User: I'm looking at a DUF5071 domain-containing protein from Spirochaetota and a 71-residue minibinder designed against it. What is the target, and what does its site look like?
Target sequence: MELSKNEYPFYKPILKDLFEWIQDINWPVARYIVPLLIKSGKDVLPIVKEILDSTDDVWKYWTLTCVISEMPPDILKGLEPDLLRIKNNPTTSEIMEELPQIALELLEKI
Starting binder: SEAELAALIERIRELPRALKPERDETNASKGKGERKERREEALANNPELREKIRALIAAIQELLEYMKALQ

Folding the sequences together gives this model.
């Protein structure tokens, strides 16, 4: 069985490692990583859900504003429960990182 | 080629692992400003880190070009 038919993108095993660079979007490599993440489509969703469940709220900020914001609405729909949680029941740190407003804006694109 | 692609994926897999101590120590507790200071300090003080990052960028650019050719 060909990996490209079942695992597009074929770099899926390293996808989480690539996402860790997004904890600081200003690393020089990050702007090359972001297009890979966007092109990965729905394969990023499990990793993004992990990020949104984490305590790294800066990582959430960059993930939503630089990667998820560039994806089509049907991909965003996969995050609707996670975005609703941030909008409606944010932590204090998530509020300080302005995540509820970002979640609202993304939900409006759905 | 398939062999070149496999080697490229392996290089990309290894480079982030080799950089983790310098990149991601205790990020979860740091705000954007603290991450900026740490990044700038690491890049200024570590030429080897800069070269490894350049190698990673080159590998990712090759992968992006490969993906464009598949379309």
């Amino acid at each position: 069985m060909e990996l490209s038919k079942n695992e597009y993108p074929f770099y899926k095993p390293i996808l989480k490692d690539l996402f860790e660079w997004i904890q600081d979007i200003n690393w020089p490599v990050a702007r090359y990583i972001v297009p890979l993440l966007i092109k990965s489509g729905k394969d990023v969703l499990p990793i993004v859900k992990e990020i949104l469940d984490s305590t790294d709220d800066v990582w959430k900020y960059w993930t939503l504003t630089c990667v998820i914001s560039e994806m089509p609405p049907d991909i965003l729909k996969g995050l609707e429960p996670d975005l609703l949680r941030i909008k409606n029941n944010p932590t204090t740190s998530e509020i300080m990182e302005e995540l509820p407003q970002i979640a609202l804006e993304l939900l409006e694109k759905i | 080629s398939e062999a070149e692609l496999a080697a490229l994926i392996e290089r990309i897999r290894e480079l982030p692992r080799a950089l983790k101590p310098e990149r991601d120590e205790t990020n979860a507790s740091k705000g954007k400003g603290e991450r900026k200071e740490r990044r700038e300090e690491a890049l200024a003080n570590n030429p080897e880190l800069r070269e490894k990052i350049r190698a990673l960028i080159a590998a990712i650019q090759e992968l992006l070009e490969y993906m464009k050719a598949l379309q």

Model: It is a largely helical protein, and the sequence may be just one domain of it. The site combines helix faces and loops. Target F10, Y11, W21, W27, Y32 and W62 offer aromatic surface, I14, V29, L36 and V58 add greasy patches, and E20, D24, D56 and E97 supply negative charge. The binder answers with three helices. Every structure and every binding effect discussed here is computed, not measured, so whether any design really binds is unknown.

User: Take R23→H/L43→H first. Binder R23, on helix 1, packs against target E20 and W21 and forms a salt bridge with E20. Binder L43, on helix 2, packs on target W27 and P28. What happens?

Model: The variant is predicted to be strongly deleterious, so the starting design remains the parent. H23 now contacts only target Q23, with a hydrogen bond, and H43 keeps W27 but loses P28. Swapping a greasy leucine for a more polar ring probably hurts, though this pair can't apportion the blame.

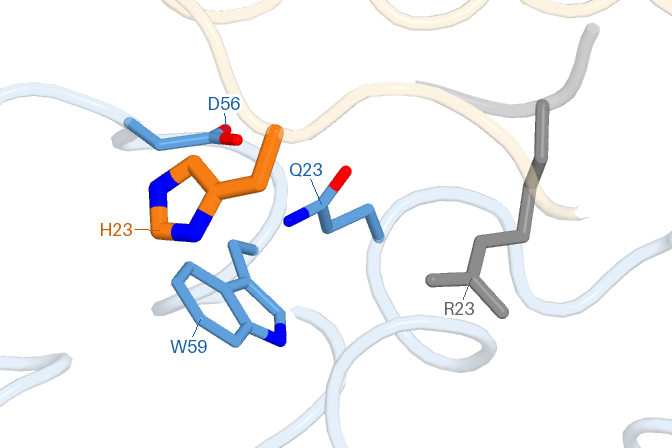
R23→H near target Q23, D56 and W59, with the old binder laid onto the new pose; the old side chain is gray, the new one orange and the target's residues blue. Throughout, dashed lines are the polar contacts of just the one model drawn; the text follows the consensus of the predictions, so the two can differ.

User: What about R39→E? Binder R39, on helix 2, lies against target D24, N26 and W27 and makes a salt bridge with D24.

Model: Predicted affinity is far lower, and the parent stays. The model finds no trustworthy placement for E39, so there are no new contacts to read. The likely reason is charge: the substitution puts an acid where a base had been paired with the acidic D24 of the target.

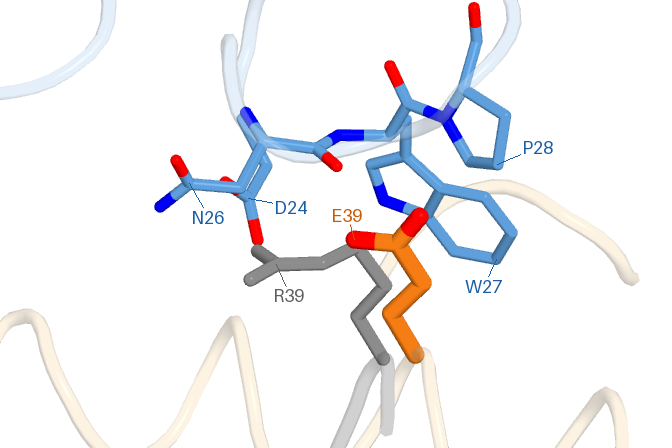
R39→E near target D24, N26, W27 and P28.

User: Next is G31→S/L64→R. Binder G31, in a loop, only grazes target V58, while binder L64, on helix 3, packs on target L36 and K39.

Model: This one is predicted to be neutral, and the parent is kept. S31 has no lasting contact with the target, and R64 makes only a glancing one with Y32. The leucine's packing is lost without a predicted penalty, perhaps because this spot contributes little.

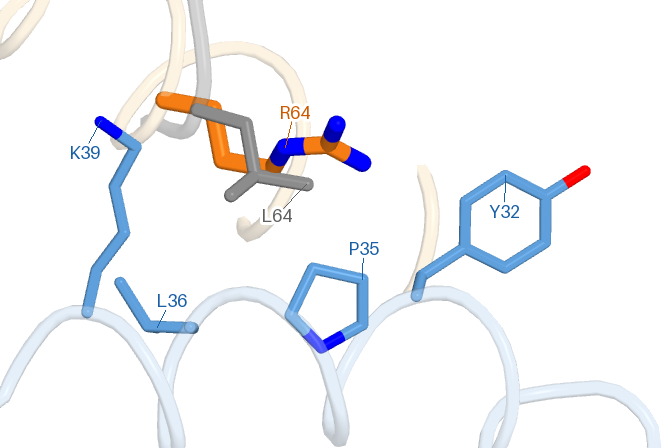
L64→R near target Y32, P35, L36 and K39.

User: And N27→S/L49→E? Binder N27, near the end of helix 1, hydrogen-bonds to target Q23. Binder L49, on helix 3, packs on target W27.

Model: The modelled interface deteriorates, and the parent is unchanged. S27 just brushes target T55, and E49 has no steady partner. Elsewhere, binder K32 loses its salt bridge with target E97, while K20 gains packing on W21. A charged acid is probably a poor stand-in for leucine beside a tryptophan, but the two substitutions aren't separated here.

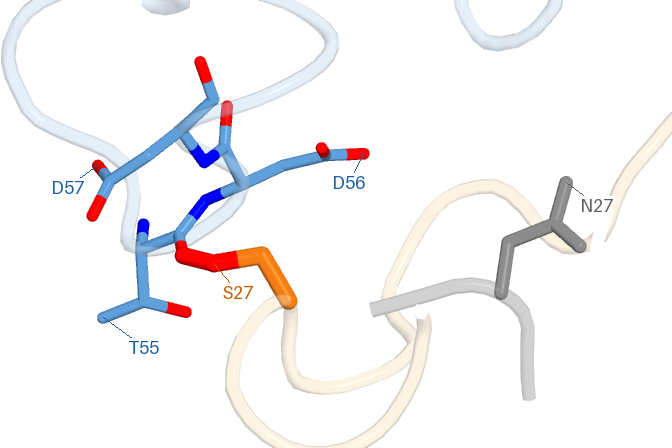
N27→S near target T55, D56 and D57, with the old binder laid onto the new pose.

User: Now I9→L/M67→K. Binder I9, on helix 1, packs on target F10; binder M67, on helix 3, packs on target F10, Y11 and K39.

Model: It is predicted to be harmful, and the parent stands. L9 moves to target Y11 and I14, while K67 keeps only F10. One plausible cause is that lysine's positive charge is unwelcome near target K39. Which substitution matters more is unresolved.

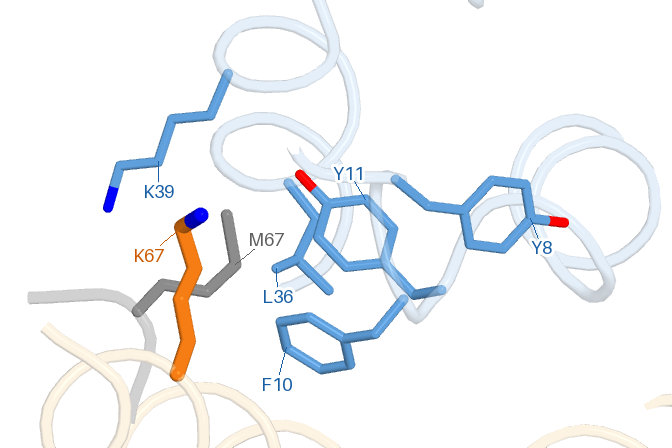
M67→K near target Y8, F10, Y11, L36 and K39.

User: How does I12→L/K32→Q fare? Binder I12, on helix 1, packs on target I14. Binder K32, on helix 2, packs on target V58, Y61 and W62 and forms a salt bridge with E97.

Model: Predicted affinity drops sharply, and the parent doesn't change. Neither new side chain gets a dependable modelled position. Glutamine carries no charge, so it can't replace the salt bridge with target E97, which may be the larger loss; the pair doesn't prove it.

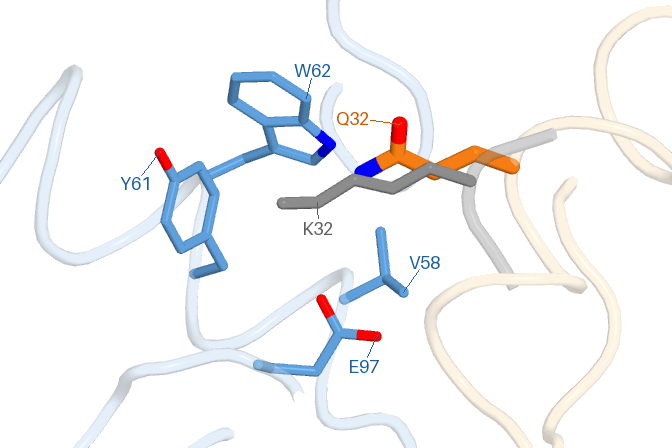
K32→Q near target V58, Y61, W62 and E97.

User: Position 27 comes up again, alone, with N27→Y. The asparagine's contact is that hydrogen bond to target Q23.

Model: This substitution is predicted to be beneficial, so Y27 is carried forward in the new parent. Y27 packs on target Q23 instead of hydrogen-bonding to it. Nearby, binder P16 now packs on target W21, and R23 hydrogen-bonds to Q23. A large aromatic ring probably covers more surface here than a small polar side chain.

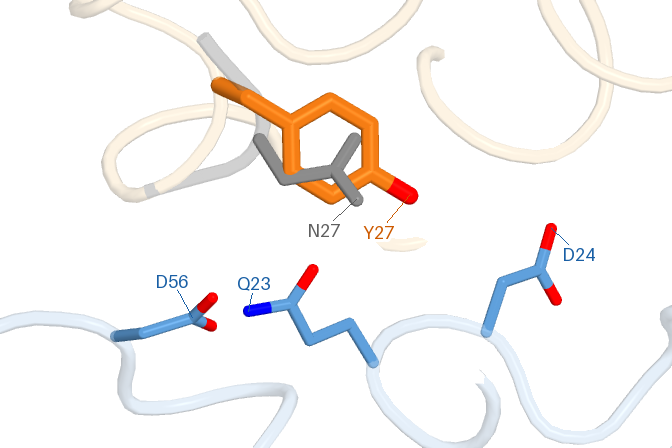
N27→Y near target Q23, D24 and D56.

User: With Y27 in place, consider Y66→L. Binder Y66, on helix 3, packs on target F10.

Model: The modelled interface gets worse, and the Y27 design remains the parent. L66 has no steady contact, and binder L63 also lets go of target F10. Losing an aromatic partner for F10 is the likely cost, since leucine, though greasy, doesn't replace it.

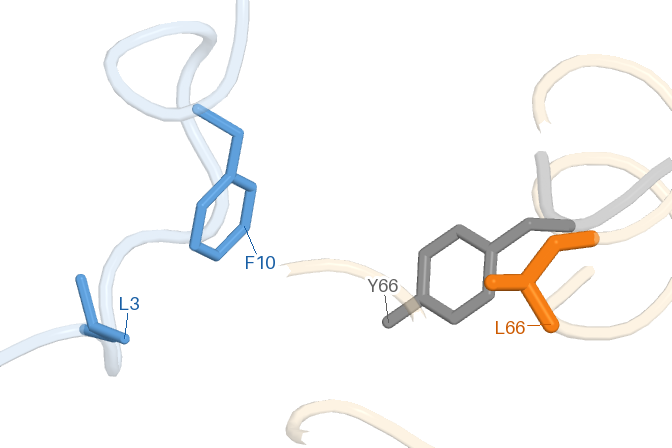
Y66→L near target L3 and F10.

User: Then P16→F/Y27→F. In this parent, binder P16, on helix 1, packs on target W21, and binder Y27 packs on target Q23.

Model: The pair is predicted to be strongly beneficial, and both phenylalanines are carried into the new parent. F16 reaches target I14, D17, L18 and W21, and F27 packs on Q23, D24 and W27. Binder R23 also packs on W21 and W27. More aromatic surface against a tryptophan-rich site is a sensible explanation, but the gain belongs to the pair, not to either one.

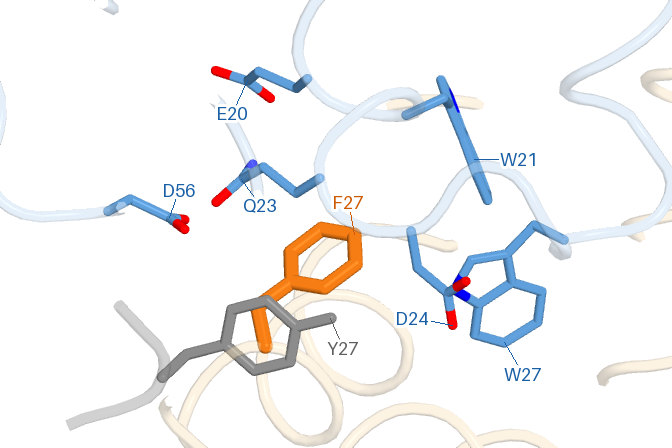
Y27→F near target E20, W21, Q23, D24, W27 and D56.

User: From that parent, what does I53→V do? Binder I53, on helix 3, packs on target W21, W27 and P28.

Model: It is predicted to be harmless but no improvement, so I53 stays in the parent. V53 still packs on W27 and P28 and gives up W21. Valine is only slightly smaller and just as greasy, which probably explains the tolerance.

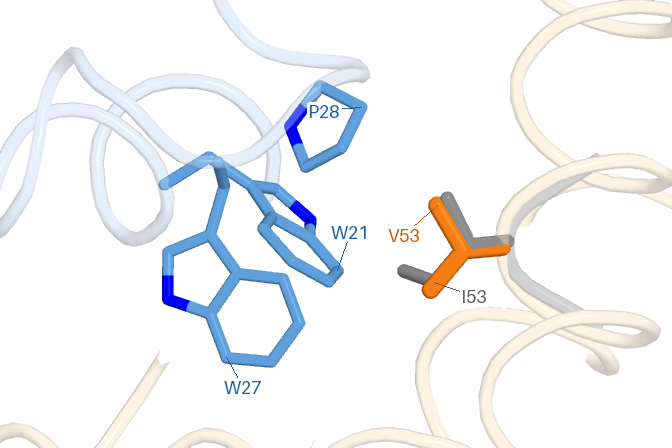
I53→V near target W21, W27 and P28.

User: Try R23→S/I60→L. Binder R23 has its salt bridge with target E20 and packs on W21 and W27; binder I60, on helix 3, packs on target Y32, I33 and L36.

Model: Predicted affinity barely moves, and the parent is retained. S23 touches nothing steadily, while L60 keeps Y32 and I33. Binder K20 loses its salt bridge with target E20, and F27 keeps only Q23. The contacts don't explain why so much can go at so little predicted cost.

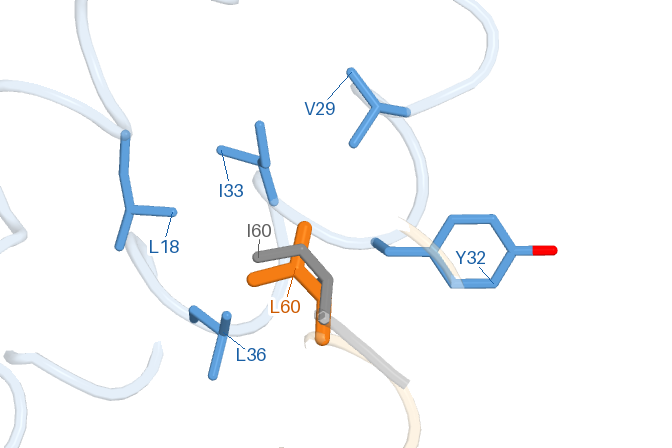
I60→L near target L18, V29, Y32, I33 and L36.

User: What if only position 43 changes, as L43→S? Binder L43 packs on target W27 and P28.

Model: That is predicted to be severely deleterious, and the parent keeps its leucine. S43 has no steady contact, and binder I53 loses both W21 and P28. A small polar side chain probably can't fill the greasy space beside target W27. Here position 43 is tested alone, so the loss follows from this substitution.

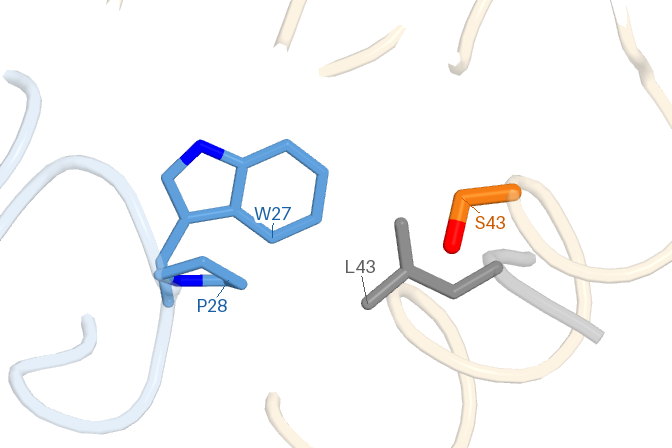
L43→S near target W27 and P28.

User: R13→Y/R39→H is next. Binder R13, on helix 1, packs on target I14. Binder R39 has its salt bridge with D24 and packs on N26 and W27.

Model: The variant comes out as predicted neutral, leaving the parent as it was. Y13 still packs on I14. H39 hydrogen-bonds to target D24 and to the backbone of N26, and still packs on N26 and W27. Histidine can keep a polar link to D24, which likely makes it a gentler change than glutamate was.

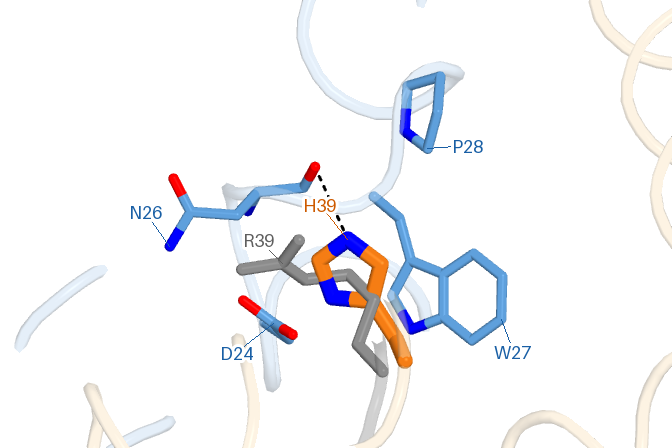
R39→H near target D24, N26, W27 and P28.

User: And L49→V/Q61→E? Binder L49 packs on target W27, and binder Q61, also on helix 3, packs on target Y32.

Model: Predicted affinity is lower, and the parent holds. E61 still packs on Y32, but V49 has no lasting contact. Valine is shorter than leucine and may not reach W27, though the pair leaves some doubt about where the loss comes from.

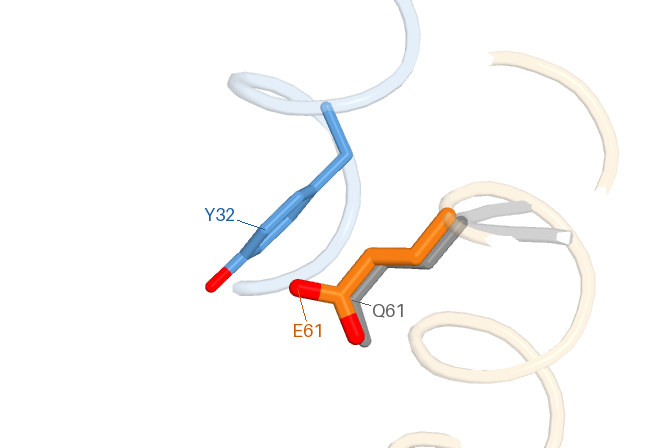
Q61→E near target Y32.

User: Does L49→R, on its own, behave differently? The leucine's partner is again target W27.

Model: No, it is predicted to be deleterious too, and L49 remains in the parent. R49 finds no steady partner. Binder R23 stops packing on target W21 and W27, and K20 loses its salt bridge with E20. A charged side chain probably suits this greasy contact poorly, and this time no second substitution clouds the result.

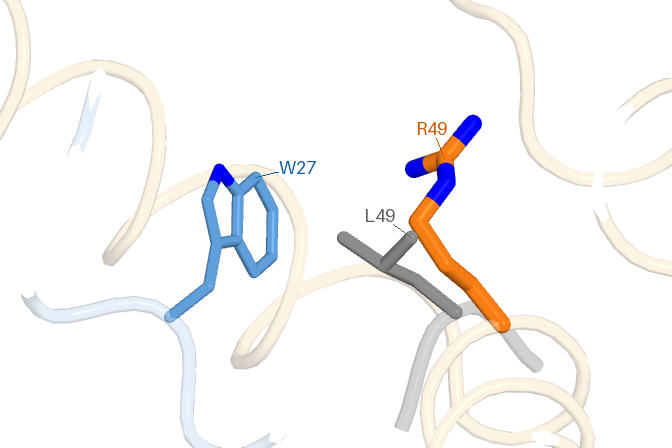
L49→R near target W27.

User: What about R23→M? Binder R23 bridges to target E20 and packs on W21 and W27.

Model: The effect is predicted to be neutral, and the parent is unaltered. M23 still packs on W21 but gives up W27 and the charge pairing. Methionine's greasy side chain may make up for the missing salt bridge.

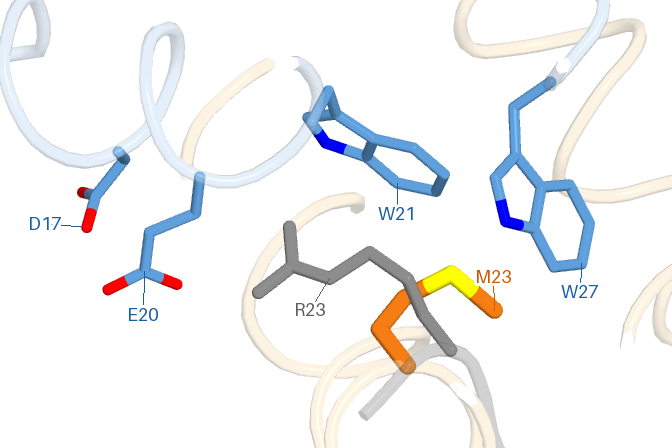
R23→M near target D17, E20, W21 and W27.

User: Then L56→Q. Binder L56, in the middle of helix 3, packs on target W21 and V29.

Model: It makes no real predicted difference, so the parent continues. Q56 merely skims W21 and V29, and binder F16 trades I14, L18 and W21 for E20. Those contacts look poorer, and they don't explain the neutral result.

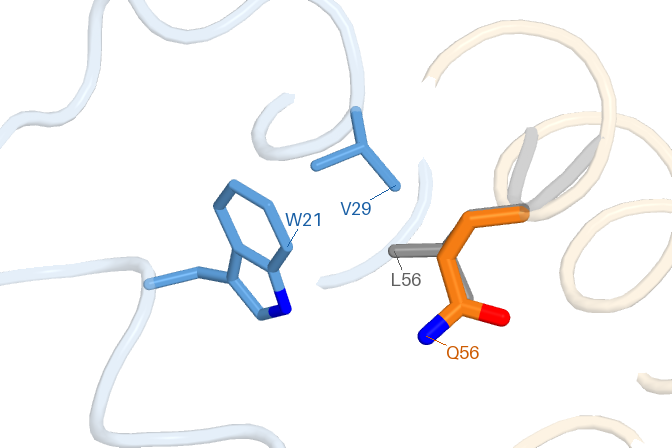
L56→Q near target W21 and V29.

User: And R23→G, at the same place as the serine and methionine?

Model: This time the modelled interface deteriorates, and R23 is kept. G23 has no steady contact, binder I53 loses target P28, and I60 loses I33. Serine lost its contacts too without a predicted penalty, so contact alone isn't the answer; glycine's tendency to loosen helices may be.

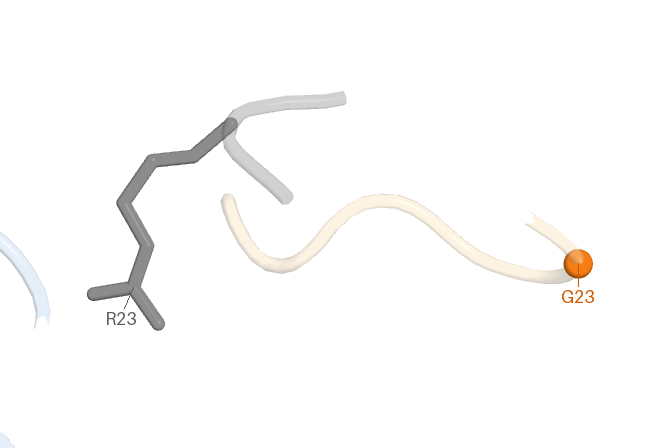
R23→G, with the old binder laid onto the new pose and no target residue close enough to be drawn.

User: So which design comes out best overall?

Model: The one carrying P16→F and N27→F relative to the start, the latter reached by way of tyrosine. Its predicted affinity is far higher than that of the starting design.
Best design: SEAELAALIERIRELFRALKPERDETFASKGKGERKERREEALANNPELREKIRALIAAIQELLEYMKALQ

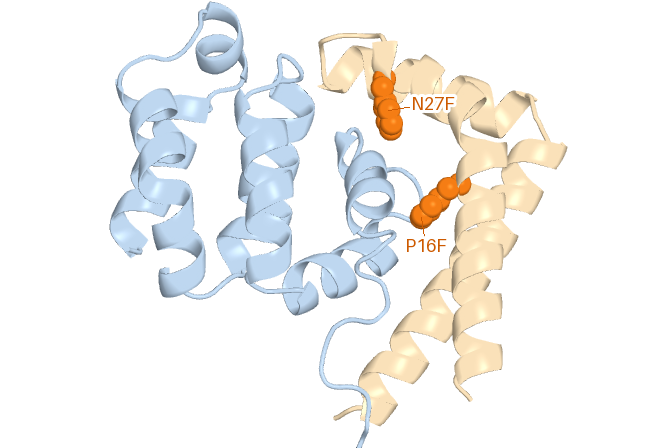
The whole final complex, with the target pale blue, the binder pale orange and the side chains that differ from the start shown as orange spheres.

User: What does this target want from a binder, then?

Model: The predictions favor greasy and aromatic side chains against its tryptophans, framed by positive charge. Binder position 43 wants leucine against target W27 and P28; serine alone is costly, and histidine fails in a pair. Position 49 also wants leucine on W27, since arginine alone is worse and glutamate and valine do poorly in pairs. Position 66 favors tyrosine over leucine beside target F10.

Positions 16 and 27 favor aromatics near W21, Q23 and W27. Tyrosine at 27 helps by itself, but the phenylalanines were only tested together.

Position 39 should be able to pair with target D24: arginine serves, histidine is tolerated alongside R13→Y, and glutamate is to be avoided. Lysine at 32 fits the pocket of V58, Y61, W62 and E97, though its importance was tested only together with I12→L. Keeping I9 and M67 is the safer choice, as changing both is harmful.

Other places are more forgiving. Position 53 accepts valine, 56 accepts glutamine, and 23 accepts methionine, or serine alongside I60→L, but not glycine. Arginine at 64 is tolerated alongside G31→S. Above all, the predictions advise against putting acids opposite target D24 or polar side chains against W27 at positions 43 and 49.